Interviewer: The target is a DUF2203 family protein from Ignavibacteria.

Target sequence: MNEIKNFTIEEANKTLPYVKNIVRDILVTGTISRDLSLDPAKSKQNSLQIEKLAERINSLIEELESIGCYYKDWSFNVGLVDFPAMIDGNKVLLCWRSDEDEVKYYHDYSSGYAGRKLILEELIHSKIL

Starting nanobody, numbered sequentially along its chain: QVQLVESGGGSVQAGGSLRLSCAASGSLRSFRRLAWFRQAPGKGREGVAVIYRGKIYLDAVKGRFTISQDNAKNTLYLQMNSLKPEDTAMYYCAANLVFGDDDSLLSEEAYDYWGQGTQVTVSS

The two are predicted to dock like this:
């Protein structure tokens, strides 16, 4: 069954401590892999290690996916995770970056990270109208 | 060190079927995404099918082609049914290890490793 889990904001934030641990491991492992891959003197010598690191990264990504989350920073610089959700009957992605303390942003599927909006900002706009 | 080797190509009449195989030298679990591409004479390579969080197909092959993998055998497959003359091309196995964004998964720029290809020829 390939159904996508939808998170509430509260549920995403309750899940976040676990997500933070996985993302930390992804970033550490990804940084090592990048450093080995960019060193031409060691790249051929380290091909098996690079493959093992890749397998570990993909396993950590699968662990996120098993709880319904999607890793999005494939340069392994900062760590970015999307949580599928519904706001007002519309499919959206709650969006967390690893330097943020909580899940408080979202974007639609088409706009991606560049179009993310603060959830509290949406409530403020609604009240003003 | 990663090697991808395609097999299973050949000649077939329109309406026929072929199954392509791609054997990997290492574990398929090392790859973030796996794909089949094809290149007709005088054309660029175009993405045909991708495995990445599900399966994505070129519109022209939807319902006729099925991508699959067997991790125990380290083998990627492309089942091609209801073949048409316009499916005639060199078919390539492709893989991406970890780096790069999720944009344009049917684009050749999304893949780091390539096989040498296997020819598929579909006659009228």

The structures and binding effects discussed here are all computed predictions rather than measurements.

What happens with R53Y and L97V in the binder?

Designer: The pair is predicted to be severely damaging. In the starting design, Arg53 of CDR2 forms a salt bridge with target Glu65, despite lying near the like charge of target Lys72, and Leu97 of CDR3 rests against target Ala54. Tyrosine removes the charge and valine shortens the reach, so either could explain why the variant has no reliable pose. The starting design remains our reference.

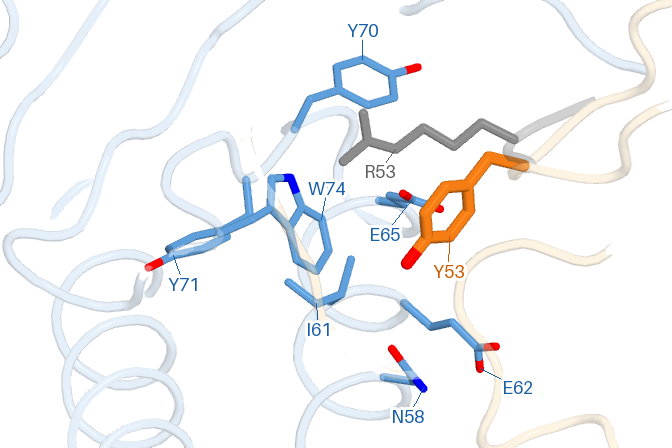
R53Y overlaid on the reference pose, with the old side chain gray, the new one orange and target residues, including Glu62, Glu65 and Trp74, blue. In every panel, a dashed line is a polar contact in that particular model; the text follows the consensus of the predictions, so the two can differ.

Interviewer: What about L97H with D102P?

Designer: This is predicted to be advantageous, and it becomes the reference. Binder His97 keeps the contact with target Ala54, adds packing against Glu51 and hydrogen-bonds through its backbone to Asn58. Binder Pro102 lies against target Trp74, which the aspartate only grazes.

The pose also shifts. Binder Arg32 gains a salt bridge to target Glu55, and the binder's Phe99 backbone bonds to target Asn58. Binder Ser30 now bonds to the side chain of target Glu51 instead of its backbone, while binder Val2 and Arg29 lose packing contacts. Neither substitution can take the credit alone.

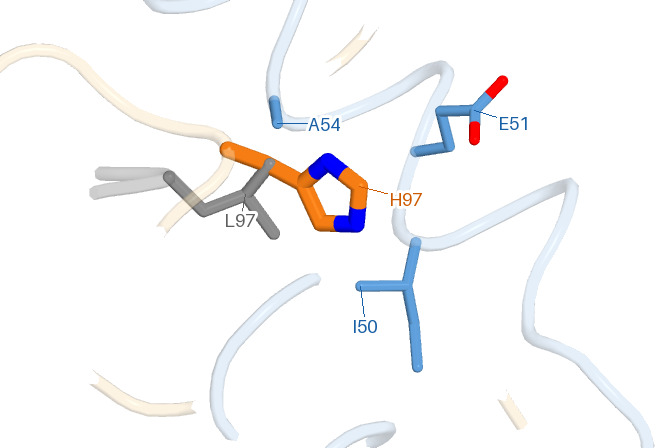
L97H beside target Ile50, Glu51 and Ala54.

Interviewer: How do F99K and D101G fare?

Designer: They are predicted to be highly damaging. In the reference, binder Phe99 nestles among target Asn58, Ile61, Glu62 and Trp74, and binder Asp101 also touches that tryptophan. The variant cannot be placed with confidence. A charged, flexible lysine may cover this partly hydrophobic patch poorly, and glycine has no side chain to pack.

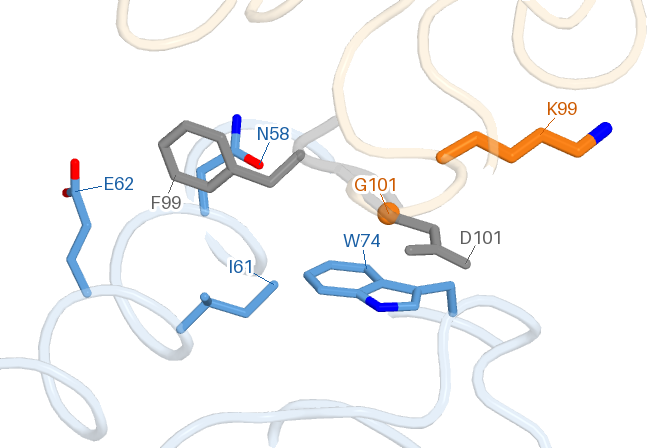
F99K and D101G on the reference pose, with target Asn58, Ile61, Glu62 and Trp74.

Interviewer: And R53M, H97Y and V98Q together?

Designer: That combination is predicted to be very damaging, leaving no dependable binding mode. Methionine cannot keep the salt bridge to target Glu65, and tyrosine needs more room than histidine beside target Glu51 and Ala54. Glutamine puts a polar group where binder Val98 meets the nonpolar target residues Ala54 and Phe76. Any of these could contribute.

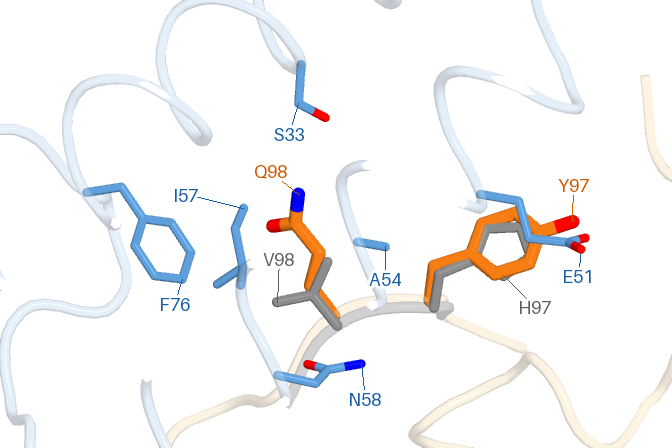
V98Q and H97Y on the reference pose, near target Glu51, Ala54, Ile57 and Phe76.

Interviewer: What do S30T and Y113L do?

Designer: Their effect is predicted to be strongly damaging. Ser30 in the binder's CDR1 packs against and hydrogen-bonds to target Glu51, whereas binder Tyr113 only brushes target Ile50. Threonine's extra methyl might disturb that bond, or the tyrosine might support CDR3, but there is no convincing pose to settle it.

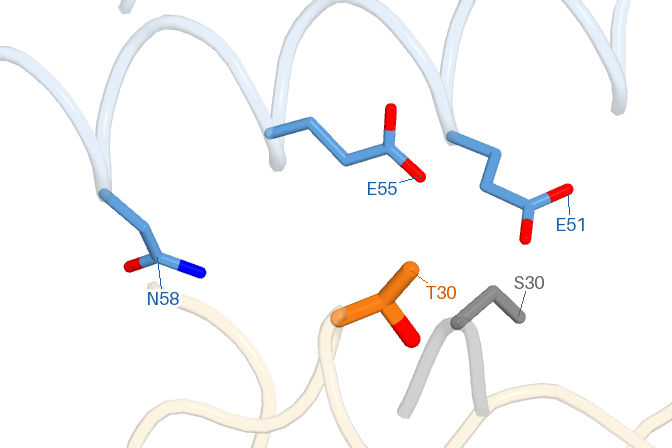
S30T with target Glu51, Glu55 and Asn58.

Interviewer: Suppose the binder takes L58G and N96R.

Designer: The variant is predicted to be advantageous, so both substitutions carry forward. Neither position contacts the target steadily, before or after. The hydrogen bond from binder Ser30 to target Glu51 disappears, as does the salt bridge from binder Arg32 to target Glu55. The contacts do not explain this gain.

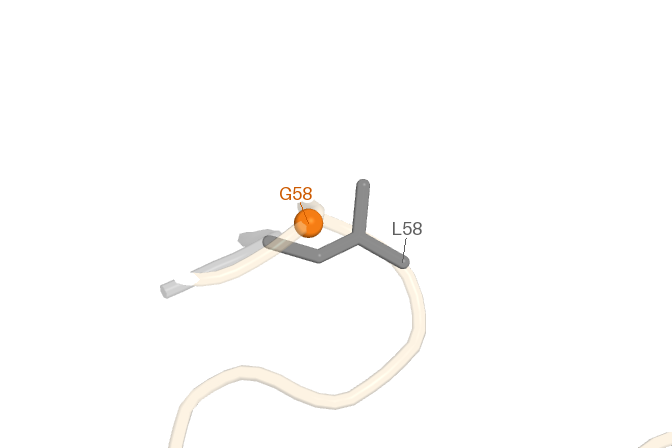
L58G, with no target residue close enough to be drawn.

Interviewer: What follows from H97T and Y113N?

Designer: These are predicted to be severely damaging, and no trustworthy pose emerges. Threonine is short and branched, so it may fail to span target Glu51 and Ala54 as the histidine ring does. Binder Tyr113 has only a marginal contact with target Ile50, though replacing it could affect the nanobody's own shape.

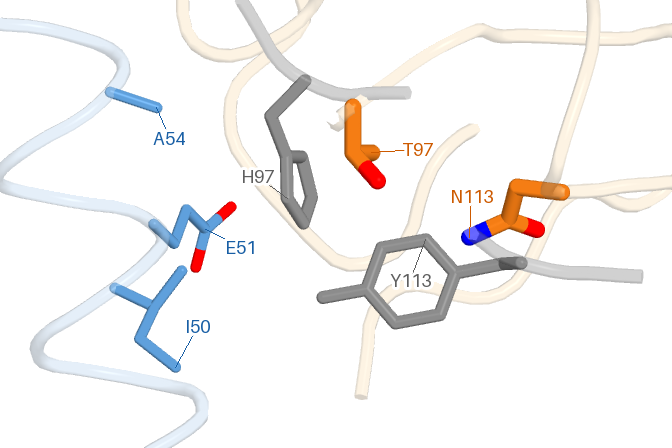
H97T and Y113N alongside target Ile50, Glu51 and Ala54.

Interviewer: How about R53Y with F99P?

Designer: This pairing is predicted to be highly damaging, with the binder's placement unresolved. Tyrosine gives up the charge that pairs with target Glu65. Proline removes the aromatic ring from target Ile61 and Trp74, and its constrained backbone, lacking an amide hydrogen, may also upset the bond to target Asn58.

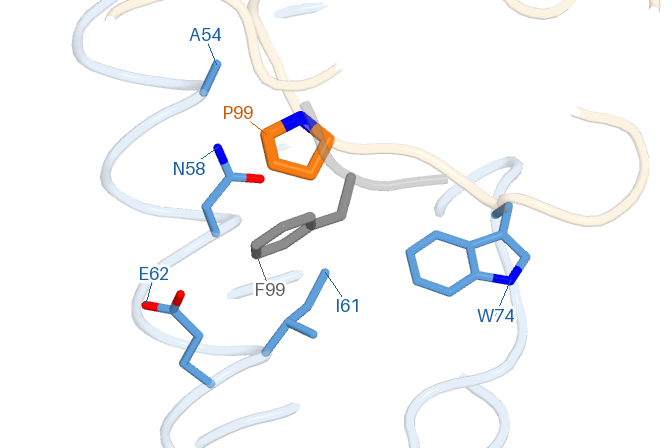
F99P on the reference pose, with target Asn58, Ile61, Glu62 and Trp74.

Interviewer: What is the result of R32H, H97Y and F99T?

Designer: Together they are predicted to be very damaging. In the current reference, binder Arg32 touches target Asn58 and forms a salt bridge with Glu62, which a mostly neutral histidine is unlikely to keep. The other substitutions enlarge the ring beside target Ala54 and remove the one against target Ile61. No credible pose results, and the causes cannot be separated.

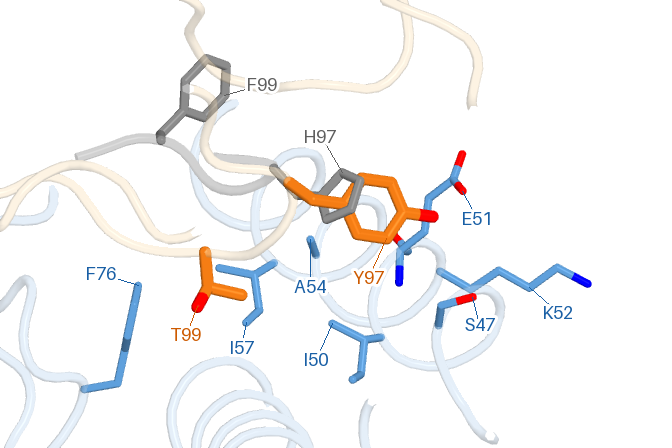
F99T and H97Y on the reference pose, near target Glu51, Ala54, Ile57 and Phe76.

Interviewer: And R53K with G100V?

Designer: The variant is predicted to be strongly damaging and has no well-defined pose. Lysine keeps the positive charge facing target Glu65, but lacks arginine's reach and broad hydrogen-bonding head. Binder Gly100 only skims target Trp74, yet it may allow a loop conformation that valine resists. The loss therefore does not prove that lysine is unsuitable.

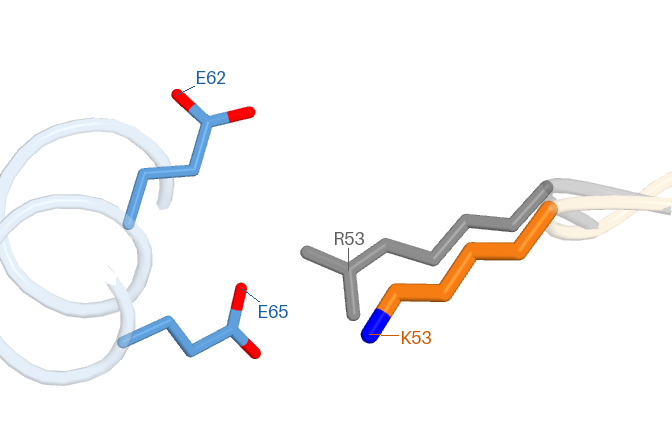
R53K on the reference pose, beside target Glu62 and Glu65.

Interviewer: What if G100V comes with F99V?

Designer: That is also predicted to be severely damaging, with no reliable placement. Valine is hydrophobic, but probably too small to cover target Asn58, Ile61, Glu62 and Trp74 as phenylalanine does. Since G100V appears in both this variant and the previous one, loop strain is plausible too.

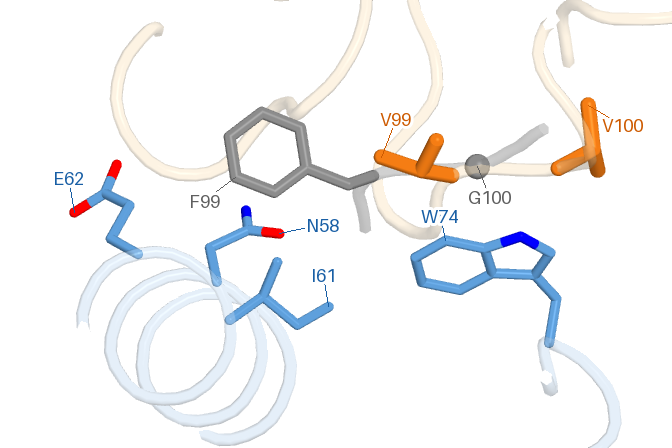
F99V and G100V with target Asn58, Ile61, Glu62 and Trp74.

Interviewer: How do H97R and F99Y compare with the reference?

Designer: They are predicted to be damaging, though less drastically. Both new residues keep their predecessors' contacts. Binder Arg97 adds a salt bridge to target Glu51, and binder Tyr99 adds a hydrogen bond to target Glu62. However, binder Val98 loses its packing against target Ile57. Polar groups must shed water to pair up, so the new bonds may not repay the lost hydrophobic contact. The reference stands.

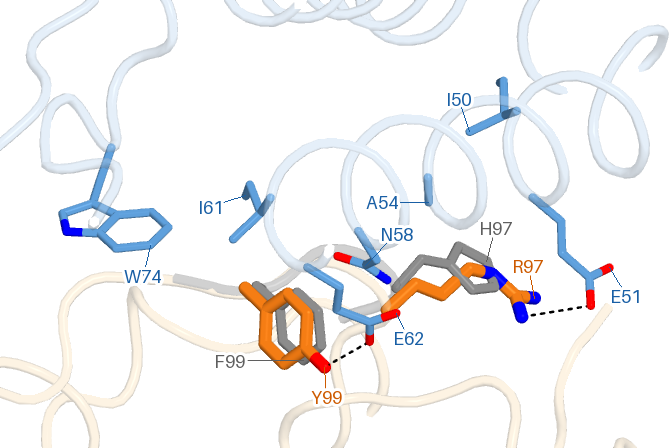
F99Y and H97R among target Glu51, Ala54, Asn58, Glu62 and Trp74.

Interviewer: What about R32K, Y57Q and L106G?

Designer: This set is predicted to be advantageous and becomes the reference. Binder Lys32 only grazes target Asn58, giving up arginine's salt bridge to Glu62. Binder Arg53 now pairs with both target Glu62 and Glu65, and binder Ser30 regains its hydrogen bond to target Glu51. Binder positions 57 and 106 have no persistent target contact in either design. The rearranged charge pairing may help, but no substitution is isolated.

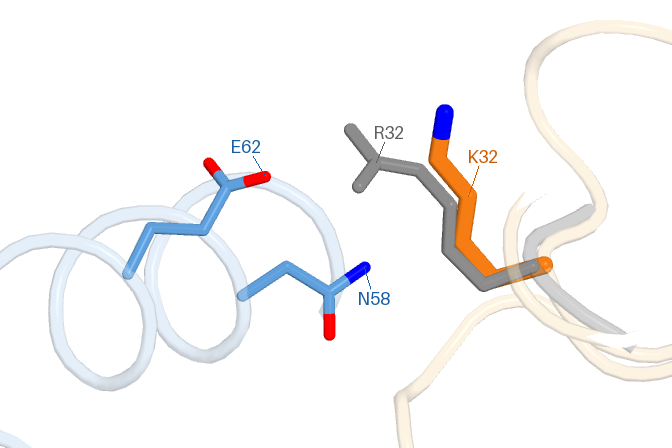
R32K beside target Asn58 and Glu62.

Interviewer: Where do K32I and R53Y lead?

Designer: They are predicted to be highly damaging, and the complex is no longer confidently modelled. Binder Lys32 has little direct contact to lose, but replacing Arg53 removes the salt bridges to target Glu62 and Glu65. Both substitutions withdraw positive charge near an acidic surface, which plausibly accounts for the loss.

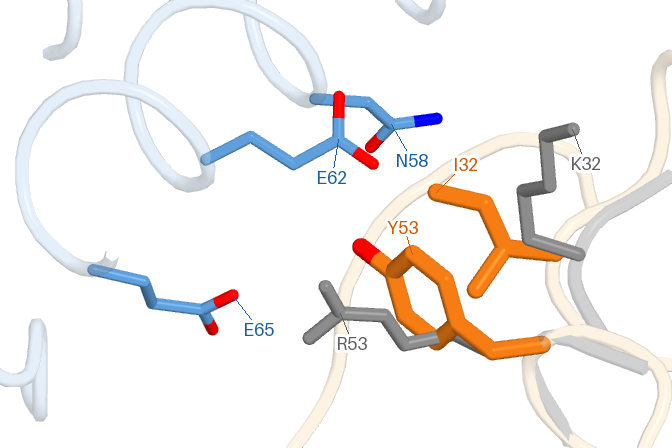
R53Y and K32I on the reference pose, with target Asn58, Glu62 and Glu65.

Interviewer: Consider F99P, D101R and Y113F.

Designer: The combination is predicted to be very damaging. The binder adopts a different pose, in which Pro99 retains only the contact with target Glu62. Binder Arg101 lies against target Tyr70 and Tyr109, whereas the aspartate meets Trp74, and binder Phe113 lacks the tyrosine's faint contact with target Ile50. The new packing apparently cannot replace the old.

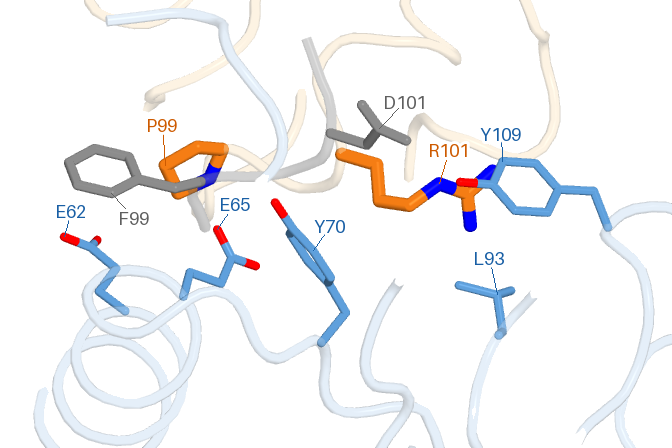
F99P and D101R, with the reference binder laid onto the variant's pose, near target Glu62, Tyr70 and Tyr109.

Interviewer: What happens with S30R and V98S?

Designer: These are predicted to be tolerated, with essentially no change, and the reference is kept. Binder Arg30 replaces serine's hydrogen bond to target Glu51 with salt bridges to Glu51 and Glu55. Binder Ser98 loses valine's packing against target Ile57 and Phe76, only brushing Ala54 and Asn58, and binder His97 comes away from target Ala54. Better charge pairing may be offsetting poorer packing.

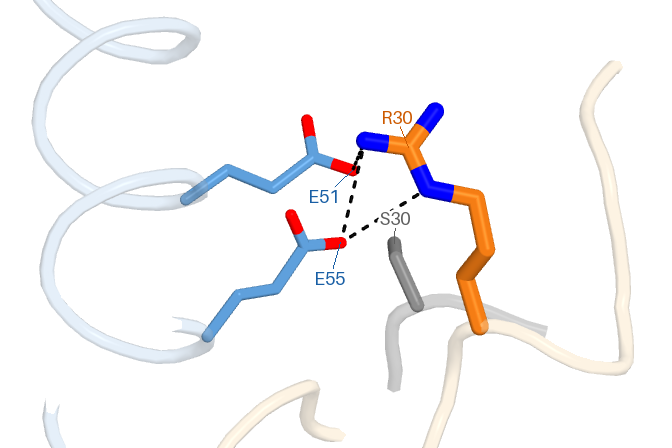
S30R with target Glu51 and Glu55.

Interviewer: And S30R with F99W?

Designer: This variant is predicted to be severely damaging, with no convincing pose. Arginine again replaces the serine bonded to target Glu51, while tryptophan brings a larger ring to the patch around target Ile61 and Trp74. Because S30R is tolerated alongside V98S, crowding by tryptophan is the likelier cause, although F99W never appears alone.

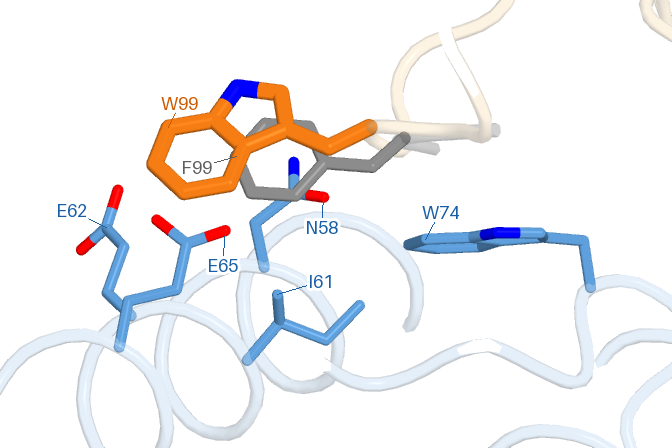
F99W among target Asn58, Ile61, Glu62, Glu65 and Trp74.

Interviewer: Which design comes out best overall?

Designer: It is the reference carrying R32K, Y57Q, L58G, N96R, L97H, D102P and L106G. It is predicted to be far better than the starting nanobody, and its interface is modelled with confidence.

Final sequence: QVQLVESGGGSVQAGGSLRLSCAASGSLRSFKRLAWFRQAPGKGREGVAVIYRGKIQGDAVKGRFTISQDNAKNTLYLQMNSLKPEDTAMYYCAARHVFGDPDSLGSEEAYDYWGQGTQVTVSS

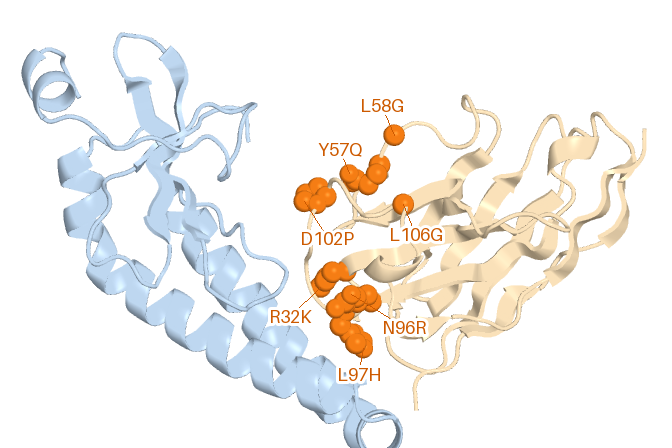
The final complex, with the target pale blue, the binder pale orange and side chains that differ from the start as orange spheres.

Interviewer: What does this target want from a binder?

Designer: The predictions favor a closely fitted CDR3 flanked by partners for the target's glutamates. Binder His97 offers a compact ring to target Glu51 and Ala54, and binder Val98 a small hydrophobic side chain to target Ile57 and Phe76. Binder Phe99 covers the patch around target Ile61 and Trp74, with binder Asp101 also against that tryptophan. The backbones of His97 and Phe99 both bond to target Asn58, so loop shape probably matters as well.

Around this core, they favor a long, positive arginine at binder position 53 for target Glu62 and Glu65, and a hydrogen-bond donor at binder position 30 for target Glu51. Serine serves there, and arginine is tolerated together with Ser98.

They disfavor variants that replace binder Arg53, Phe99, Gly100, Asp101 or Tyr113, or that exchange His97 for tyrosine, threonine or arginine. Those substitutions all come in combinations, so each warning is an inference, best supported at positions 53 and 99. Overall, the predictions favor preserving the central packing and its neighboring salt bridges over adding polar bonds at the expense of fit.